Side-chain substitutions in a nanobody against a phage protein

The target is a phage protein, with this sequence: MKSIEEYYAIARVLFLEAHPEIKTGIAQLTDADAAKLGMTLSQLQDMQTDRAYAAFTREKKLDGMLFAIQLAEPDKAVAAEAIEAYLRQHATALGMTWEEFCIKNEL

The starting nanobody is: QVQLAESGGGLVQPGGSLRLSCSASGGTFRIIIMGWYRQAPGKQRELVASIIAVKNGITNYADSVKGRFTISRDNVEKRVYLEMNNLKPEDTAVYYCNAAKARSSYWGQGTQVTVSS

Folding the sequences together gives this model.
């Protein structure tokens, strides 16, 4: 399985392909736009991509990482491994055992 | 071993609807993803729809079926459904239920869907 960062990097690309109006708006950013913010054009484009992705997942009430893994990993056994690893970290953060988390979430 | 049983396939006219059902039994604890694949004659098997098996689970669809097909899941009964609307001849295929655990996946026997006038 890939790292969380690798899955998100793939998912960002696929997200932009699915939203050509957003992709076009980001492509129209200029070096002058970035210089006003003290960053490179590449950095500004990455920041605006992250903001668009976050806004979309928030509007749709989706967990951003679960959405990224499902979008970016075509091998569903590998995706299931990555999702379980992510969810186990979430269960630990909530102070739950994995079994308690699975029961509560009907897993 | 997870055992999957599909039902609901058949012959339907273009523009028609079908509802596929899949039930999972056996070692169903920690199934993370359930979904539907299809394989038409002479083509590779392709993902149709998937759902993450948690409360408020996230769905994913092939572009060719978006807006026409809906996947849903009964988490208590470990069943998954595929509601297929506005069916087209190009939807003709054997449809397979799939369940994925970490590092493993399980398949049903398949159910035939035929869309023909």
């Amino acid at each position: 399985m890939k790292s969380i960062e690798e899955y998100y990097a793939i998912a960002r690309v696929l997200f932009l392909e699915a939203h050509p109006e957003i992709k076009t708006g980001i492509a129209q950013l200029t070096d002058a736009d970035a210089a006003k913010l003290g960053m490179t054009l590449s950095q500004l484009q990455d920041m605006q991509t992250d903001r668009a992705y976050a806004a979309f997942t928030r509007e749709k009430k989706l967990d951003g990482m679960l959405f990224a893994i499902q979008l970016a990993e075509p091998d569903k056994a590998v995706a299931a491994e990555a999702i379980e690893a992510y969810l186990r970290q979430h269960a630990t953060a909530l102070g739950m055992t994995w079994e308690e988390f699975c029961i509560k979430n009907e897993l | 071993q997870v055992q999957l049983a599909e039902s609901g396939g058949g012959l339907v006219q273009p523009g028609g609807s079908l509802r596929l059902s899949c039930s999972a039994s056996g070692g169903t604890f920690r199934i993370i993803i359930m979904g539907w694949y299809r394989q038409a004659p002479g083509k590779q098997r392709e993902l149709v729809a998937s759902i993450i098996a948690v409360k408020n689970g996230i769905t994913n669809y092939a572009d060719s079926v978006k807006g026409r097909f809906t996947i849903s899941r009964d988490n208590v009964e470990k069943r998954v459904y595929l509601e297929m609307n506005n069916l087209k001849p190009e939807d003709t295929a054997v449809y397979y239920c799939n369940a994925a655990k970490a590092r493993s996946s399980y398949w049903g026997q398949g159910t035939q869907v035929t869309v023909s006038s």

All structures and binding effects described here come from a structure prediction model, and none has been measured in the laboratory.

1. The first candidate combines p.Ile32Val in the nanobody's CDR1 with p.Thr59Asn in CDR2, and predicted binding is about unchanged. Ile32 rests against target Ala80, Ile83 and Leu107, while the shorter valine reaches only the first two. Position 59 goes from grazing target Gln70 to having no steady partner. Nearby, nanobody Asn56 gains contacts with target Leu62 and Asp63, which may offset the loss. The starting design stays.

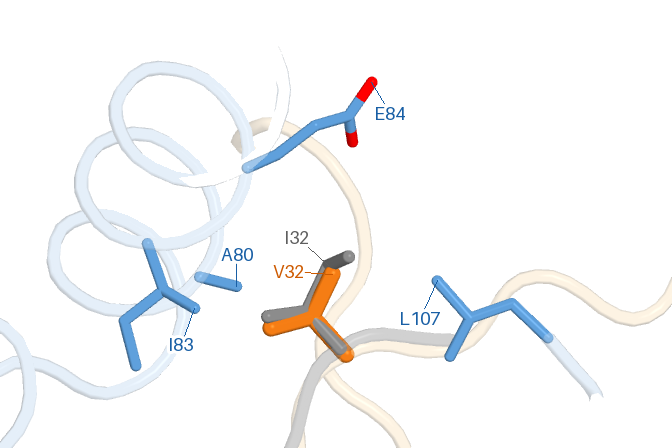
The p.Ile32Val site, with the old side chain gray, the new one orange, and target Ala80, Ile83, Glu84 and Leu107 blue. The close-ups each come from a single predicted structure, whose polar contacts are dashed; the discussion ignores those that don't recur across predictions.

2. On its own, p.Ile32Val is inferior by the score. The model no longer places the nanobody reliably, suggesting that isoleucine's extra carbon matters on this hydrophobic patch. Why valine is tolerated alongside Asn59 is unclear.

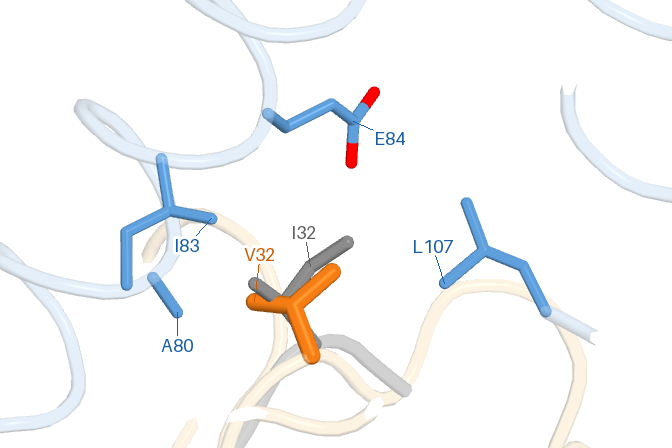
Substitution p.Ile32Val beside target Ala80, Ile83, Glu84 and Leu107.

3. With p.Arg103Gly in CDR3, predicted affinity is higher. Glycine gives up arginine's packing against target Glu81 but keeps the hydrogen bond to target Ala77, which needs only backbone atoms. Nanobody Ala102 also gains contact with target Glu84, so removing bulk may let the loop settle against the helix. This becomes the best design so far.

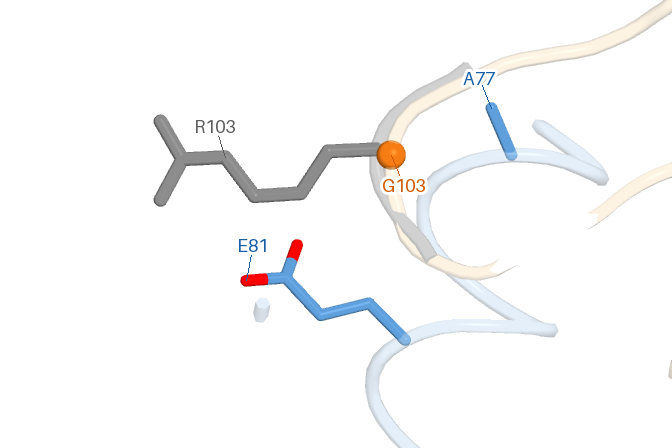
Substitution p.Arg103Gly with target Ala77 and Glu81.

4. Also in CDR3, p.Ala100Phe makes predicted binding weaker. The ring retains alanine's contact with target Lys76 and adds Ala77, but nanobody Ile52 loses target Leu66. Accommodating the ring may disturb the fit elsewhere, and Ala100 stays.

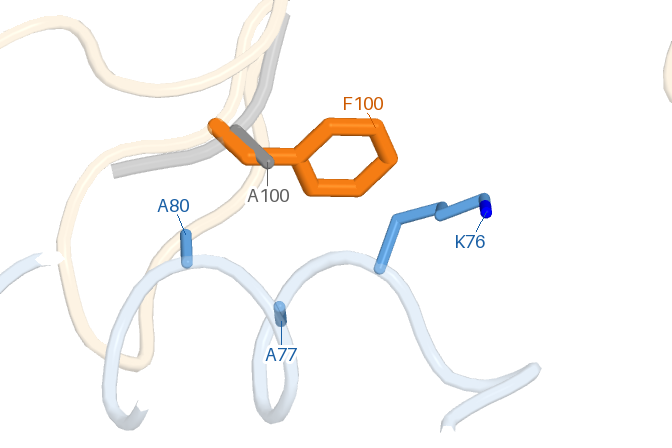
Substitution p.Ala100Phe near target Lys76, Ala77 and Ala80.

5. The candidate with p.Ala53Leu in CDR2 is more likely to bind, by the model. Both side chains only brush target Glu106 and Leu107, and contacts elsewhere are lost, including those between framework Asn75 and target Glu106. The contacts do not explain the gain. Leu53 is carried forward with Gly103.

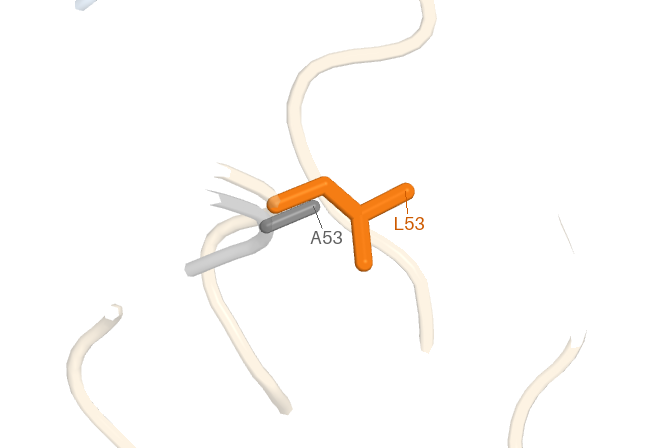
Substitution p.Ala53Leu, with no target residue close enough to draw.

6. Next comes p.Ala102Phe in CDR3, and predicted affinity is far lower. Alanine sits against target Glu81, while phenylalanine spans Glu81 and Glu84. A large nonpolar ring probably suits these carboxylates poorly, since it can shield them from water without offering hydrogen bonds. Ala102 is kept.

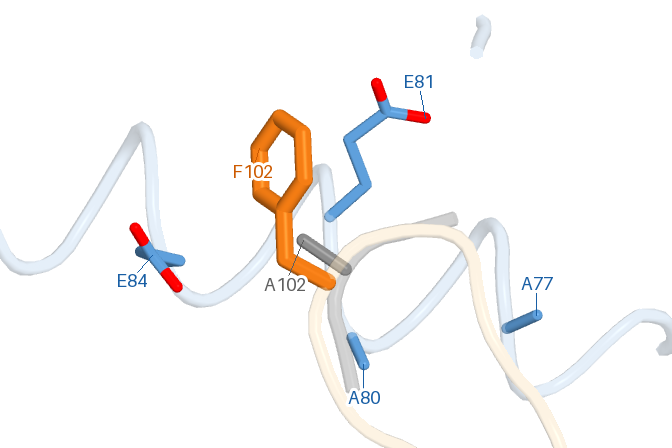
Substitution p.Ala102Phe facing target Ala77, Ala80, Glu81 and Glu84.

7. Pairing p.Val54Gly in CDR2 with p.Ala102Val gives a candidate that is far inferior by the score. Glycine surrenders the hydrophobic contact of Val54 with target Leu107, and the branched Val102 lies against target Glu81 and Glu84. This pair alone cannot apportion the damage, and neither substitution is retained.

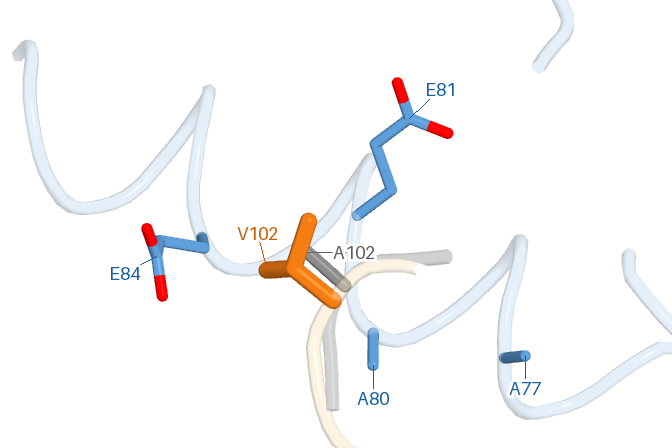
Substitution p.Ala102Val with target Ala77, Ala80, Glu81 and Glu84.

8. After p.Ile32Ser, predicted binding is much weaker. The small, polar serine hardly reaches target Ala80 and Ile83 and loses Leu107 altogether. It probably leaves exposed a nonpolar surface that isoleucine covers, and Ile32 remains.

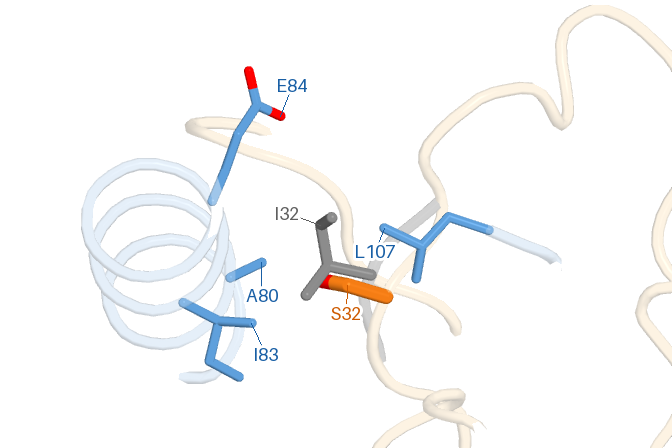
Substitution p.Ile32Ser opposite target Ala80, Ile83, Glu84 and Leu107.

9. Substitution p.Leu53Asn lowers predicted affinity. Like leucine, asparagine only skims the target's tail at Glu106 and Leu107, now with Asn105 as well. Such light contacts offer no clear reason for the difference. Leu53 stays.

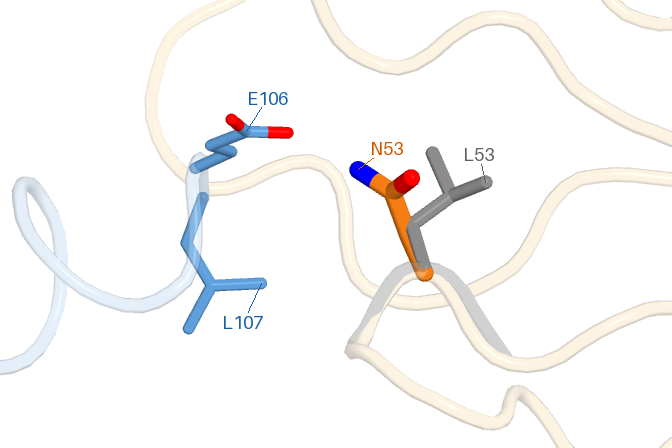
Substitution p.Leu53Asn near target Glu106 and Leu107.

10. With p.Gly103Phe, the nanobody is far less likely to bind, by the model. The backbone hydrogen bond to target Ala77 survives, and the ring leans on target Glu81 as arginine does in the starting design. Both large residues trail glycine, which suggests a need for small size or backbone flexibility. Gly103 is kept.

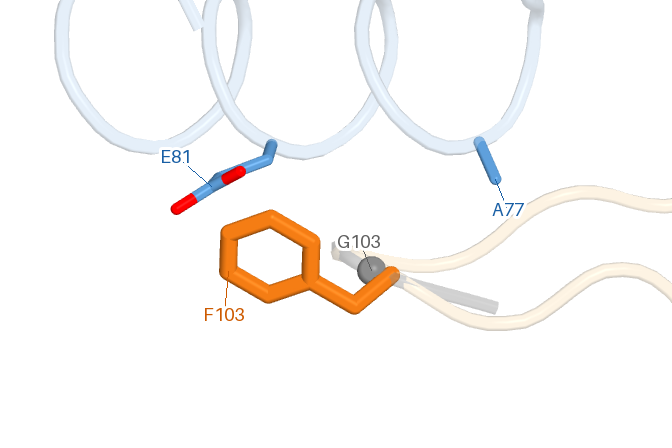
Substitution p.Gly103Phe beside target Ala77 and Glu81.

11. In CDR2, p.Ile58Val is inferior by the score. Isoleucine covers target Leu62, Leu66, Phe67 and Gln70, a largely hydrophobic cluster, whereas valine falls short of Leu62. New hydrogen bonds to target Gln70 apparently do not repay the lost packing, and Ile58 stays.

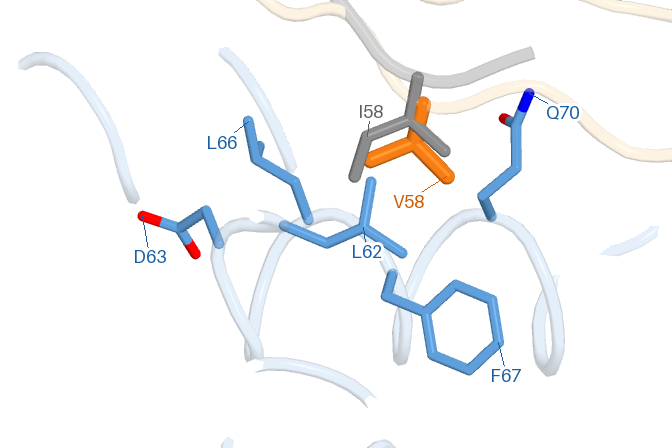
Substitution p.Ile58Val among target Leu62, Asp63, Leu66, Phe67 and Gln70.

12. Together, p.Ile32Met and p.Leu53Asp make predicted binding much weaker, and both are dropped. There is no dependable pose to inspect. Flexible methionine may fit target Ala80, Ile83 and Leu107 less well than isoleucine, and aspartate may be repelled by target Glu106, but their effects cannot be separated.

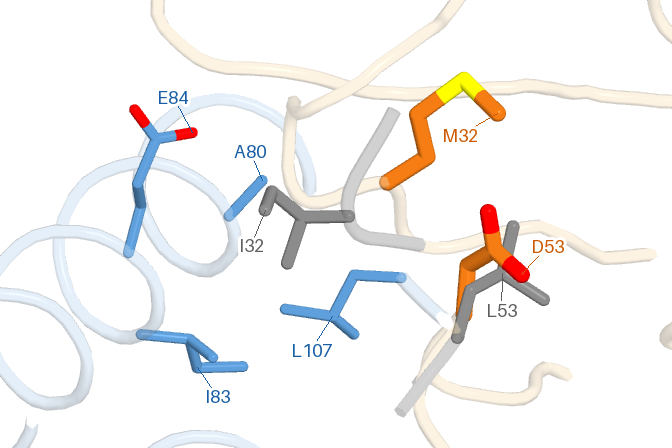
Substitutions p.Ile32Met and p.Leu53Asp with target Ala80, Ile83, Glu84 and Leu107.

13. For p.Leu53Tyr, predicted affinity is lower than for the best design so far. Tyrosine grazes target Asn105 and Leu107, where leucine grazes Glu106 and Leu107. Leucine stays, having outscored alanine, asparagine and tyrosine for reasons the contacts leave open.

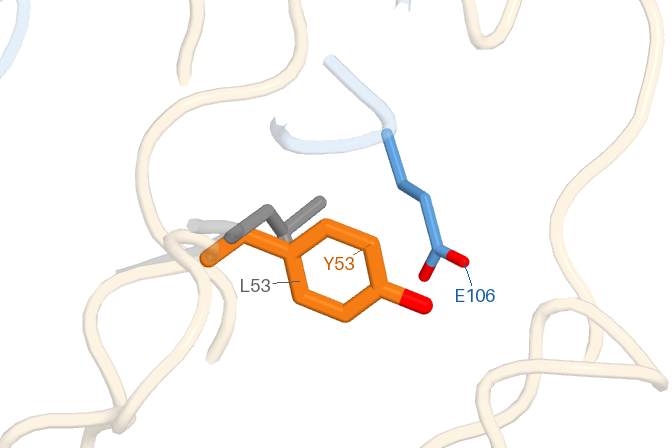
Substitution p.Leu53Tyr near target Glu106.

14. The candidate carrying p.Ile52Ser in CDR2 and p.Ala102Met is far inferior by the score. The model settles on no trustworthy arrangement. Serine would remove the hydrophobic side chain that meets target Ile83, and methionine would add bulk beside target Glu81. Either could be responsible, and neither is kept.

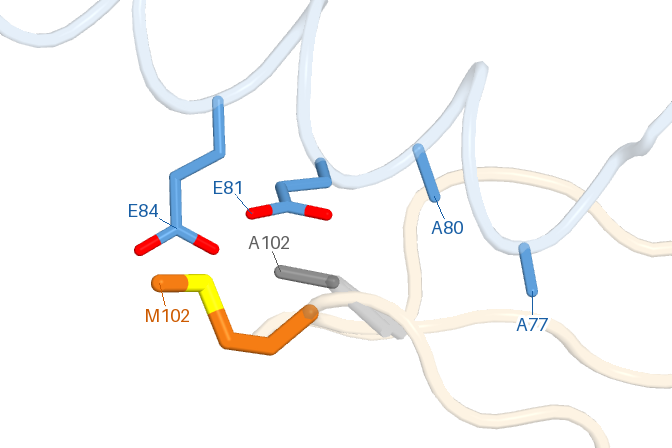
Substitution p.Ala102Met opposite target Ala77, Ala80, Glu81 and Glu84.

15. In CDR1, p.Ile33Asp weakens predicted binding. Isoleucine lies along the target helix at Lys76, Ala79, Ala80 and Ile83. Aspartate forms a salt bridge with Lys76 but loses the other three, so the charge pair seems worth less than the nonpolar packing it replaces. Ile33 remains.

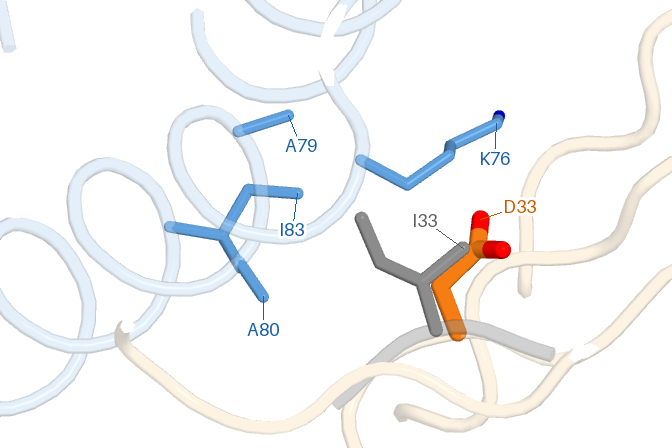
Substitution p.Ile33Asp alongside target Lys76, Ala79, Ala80 and Ile83.

16. Combining p.Ile32Asp with p.Ala102Ile leaves the nanobody much less likely to bind, by the model, and both are discarded. Its placement is too uncertain to read contacts from. A charge on the patch formed by target Ala80, Ile83 and Leu107 is a plausible cause, as is extra bulk at target Glu81.

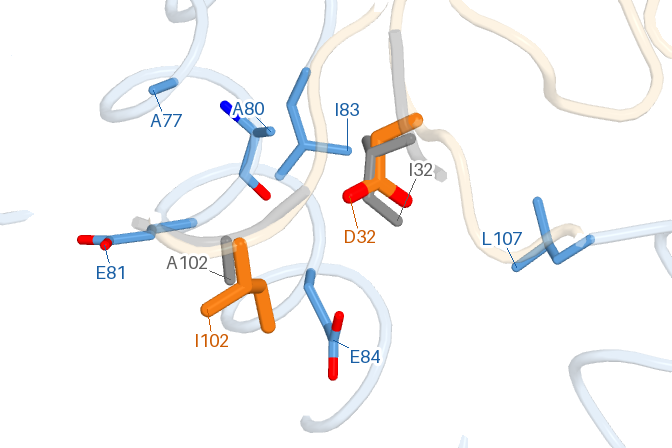
Substitutions p.Ile32Asp and p.Ala102Ile with target Ala77, Ala80, Glu81, Ile83, Glu84 and Leu107.

17. Tested alone, p.Ala102Val gives far lower predicted affinity. The model finds no reliable pose once valine replaces the alanine beside target Glu81. This substitution could therefore account for the drop in candidate 7, although that does not show Gly54 to be harmless. Ala102 stays.

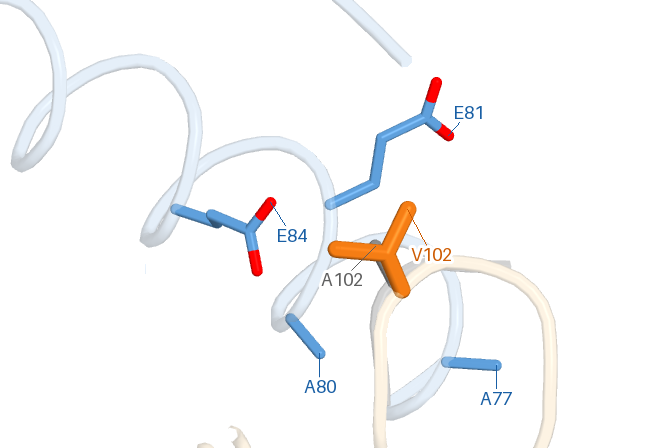
Substitution p.Ala102Val facing target Ala77, Ala80, Glu81 and Glu84.

18. The CDR2 pair p.Val54Ile and p.Lys55Arg is superior by the score. Val54 meets only target Leu107, while Ile54 also reaches Leu87, Phe101 and Asn105. Lys55 lies against target Asn105 and Glu106, with a backbone hydrogen bond to the former, whereas Arg55 rests on target Leu66 and hydrogen-bonds to His90. Nanobody Asn56 also gains a hydrogen bond to the backbone of target Lys61. Fuller hydrophobic packing and the new polar contacts may both help, but neither substitution is tested alone. Both are kept.

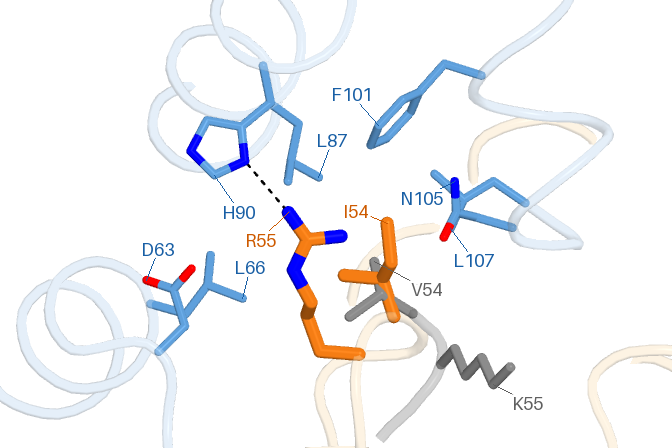
Substitutions p.Val54Ile and p.Lys55Arg among target Asp63, Leu66, Leu87, His90, Phe101, Asn105 and Leu107.

The best design overall is candidate 18, which carries p.Ala53Leu, p.Val54Ile, p.Lys55Arg and p.Arg103Gly. Its predicted binding is far stronger than that of the starting nanobody, and the model is confident in its interface.

Its sequence is: QVQLAESGGGLVQPGGSLRLSCSASGGTFRIIIMGWYRQAPGKQRELVASIILIRNGITNYADSVKGRFTISRDNVEKRVYLEMNNLKPEDTAVYYCNAAKAGSSYWGQGTQVTVSS

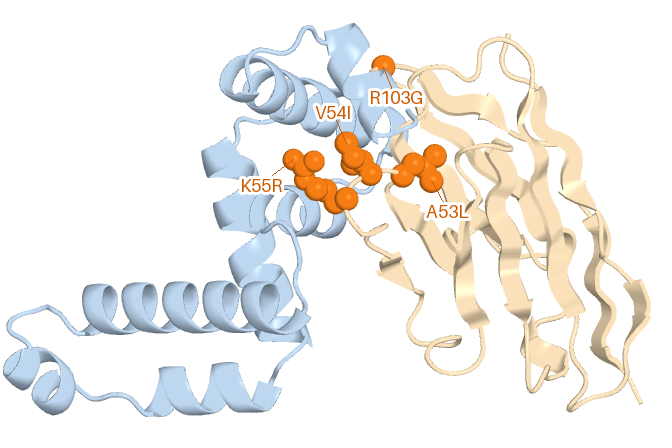
The whole final complex, with the target pale blue, the nanobody pale orange, and side chains that differ from the start as orange spheres.

Against this target, the predictions favor a binder built around branched, hydrophobic side chains in CDR1 and CDR2. Nanobody Ile32 and Ile33 cover the target helix around Ala80 and Ile83. Ile52 bridges target Leu66, Gln70 and Ile83, Ile58 covers the cluster around target Leu62 and Phe67, and Ile54 reaches target Leu87, Phe101 and Leu107. Alongside Ile54, the model favors Arg55, which hydrogen-bonds to target His90. It also prefers leucine at position 53, despite little direct contact.

In CDR3, the predictions favor small residues: alanine at 100 beside target Lys76, alanine at 102 beside target Glu81 and Glu84, and glycine at 103, whose backbone bonds to target Ala77. They argue against adding bulk at these three positions, shortening Ile32 or Ile58, and putting polar or charged groups at 32 or 33. An added contact or salt bridge does not by itself mean stronger predicted binding, particularly when hydrophobic packing is given up to make it.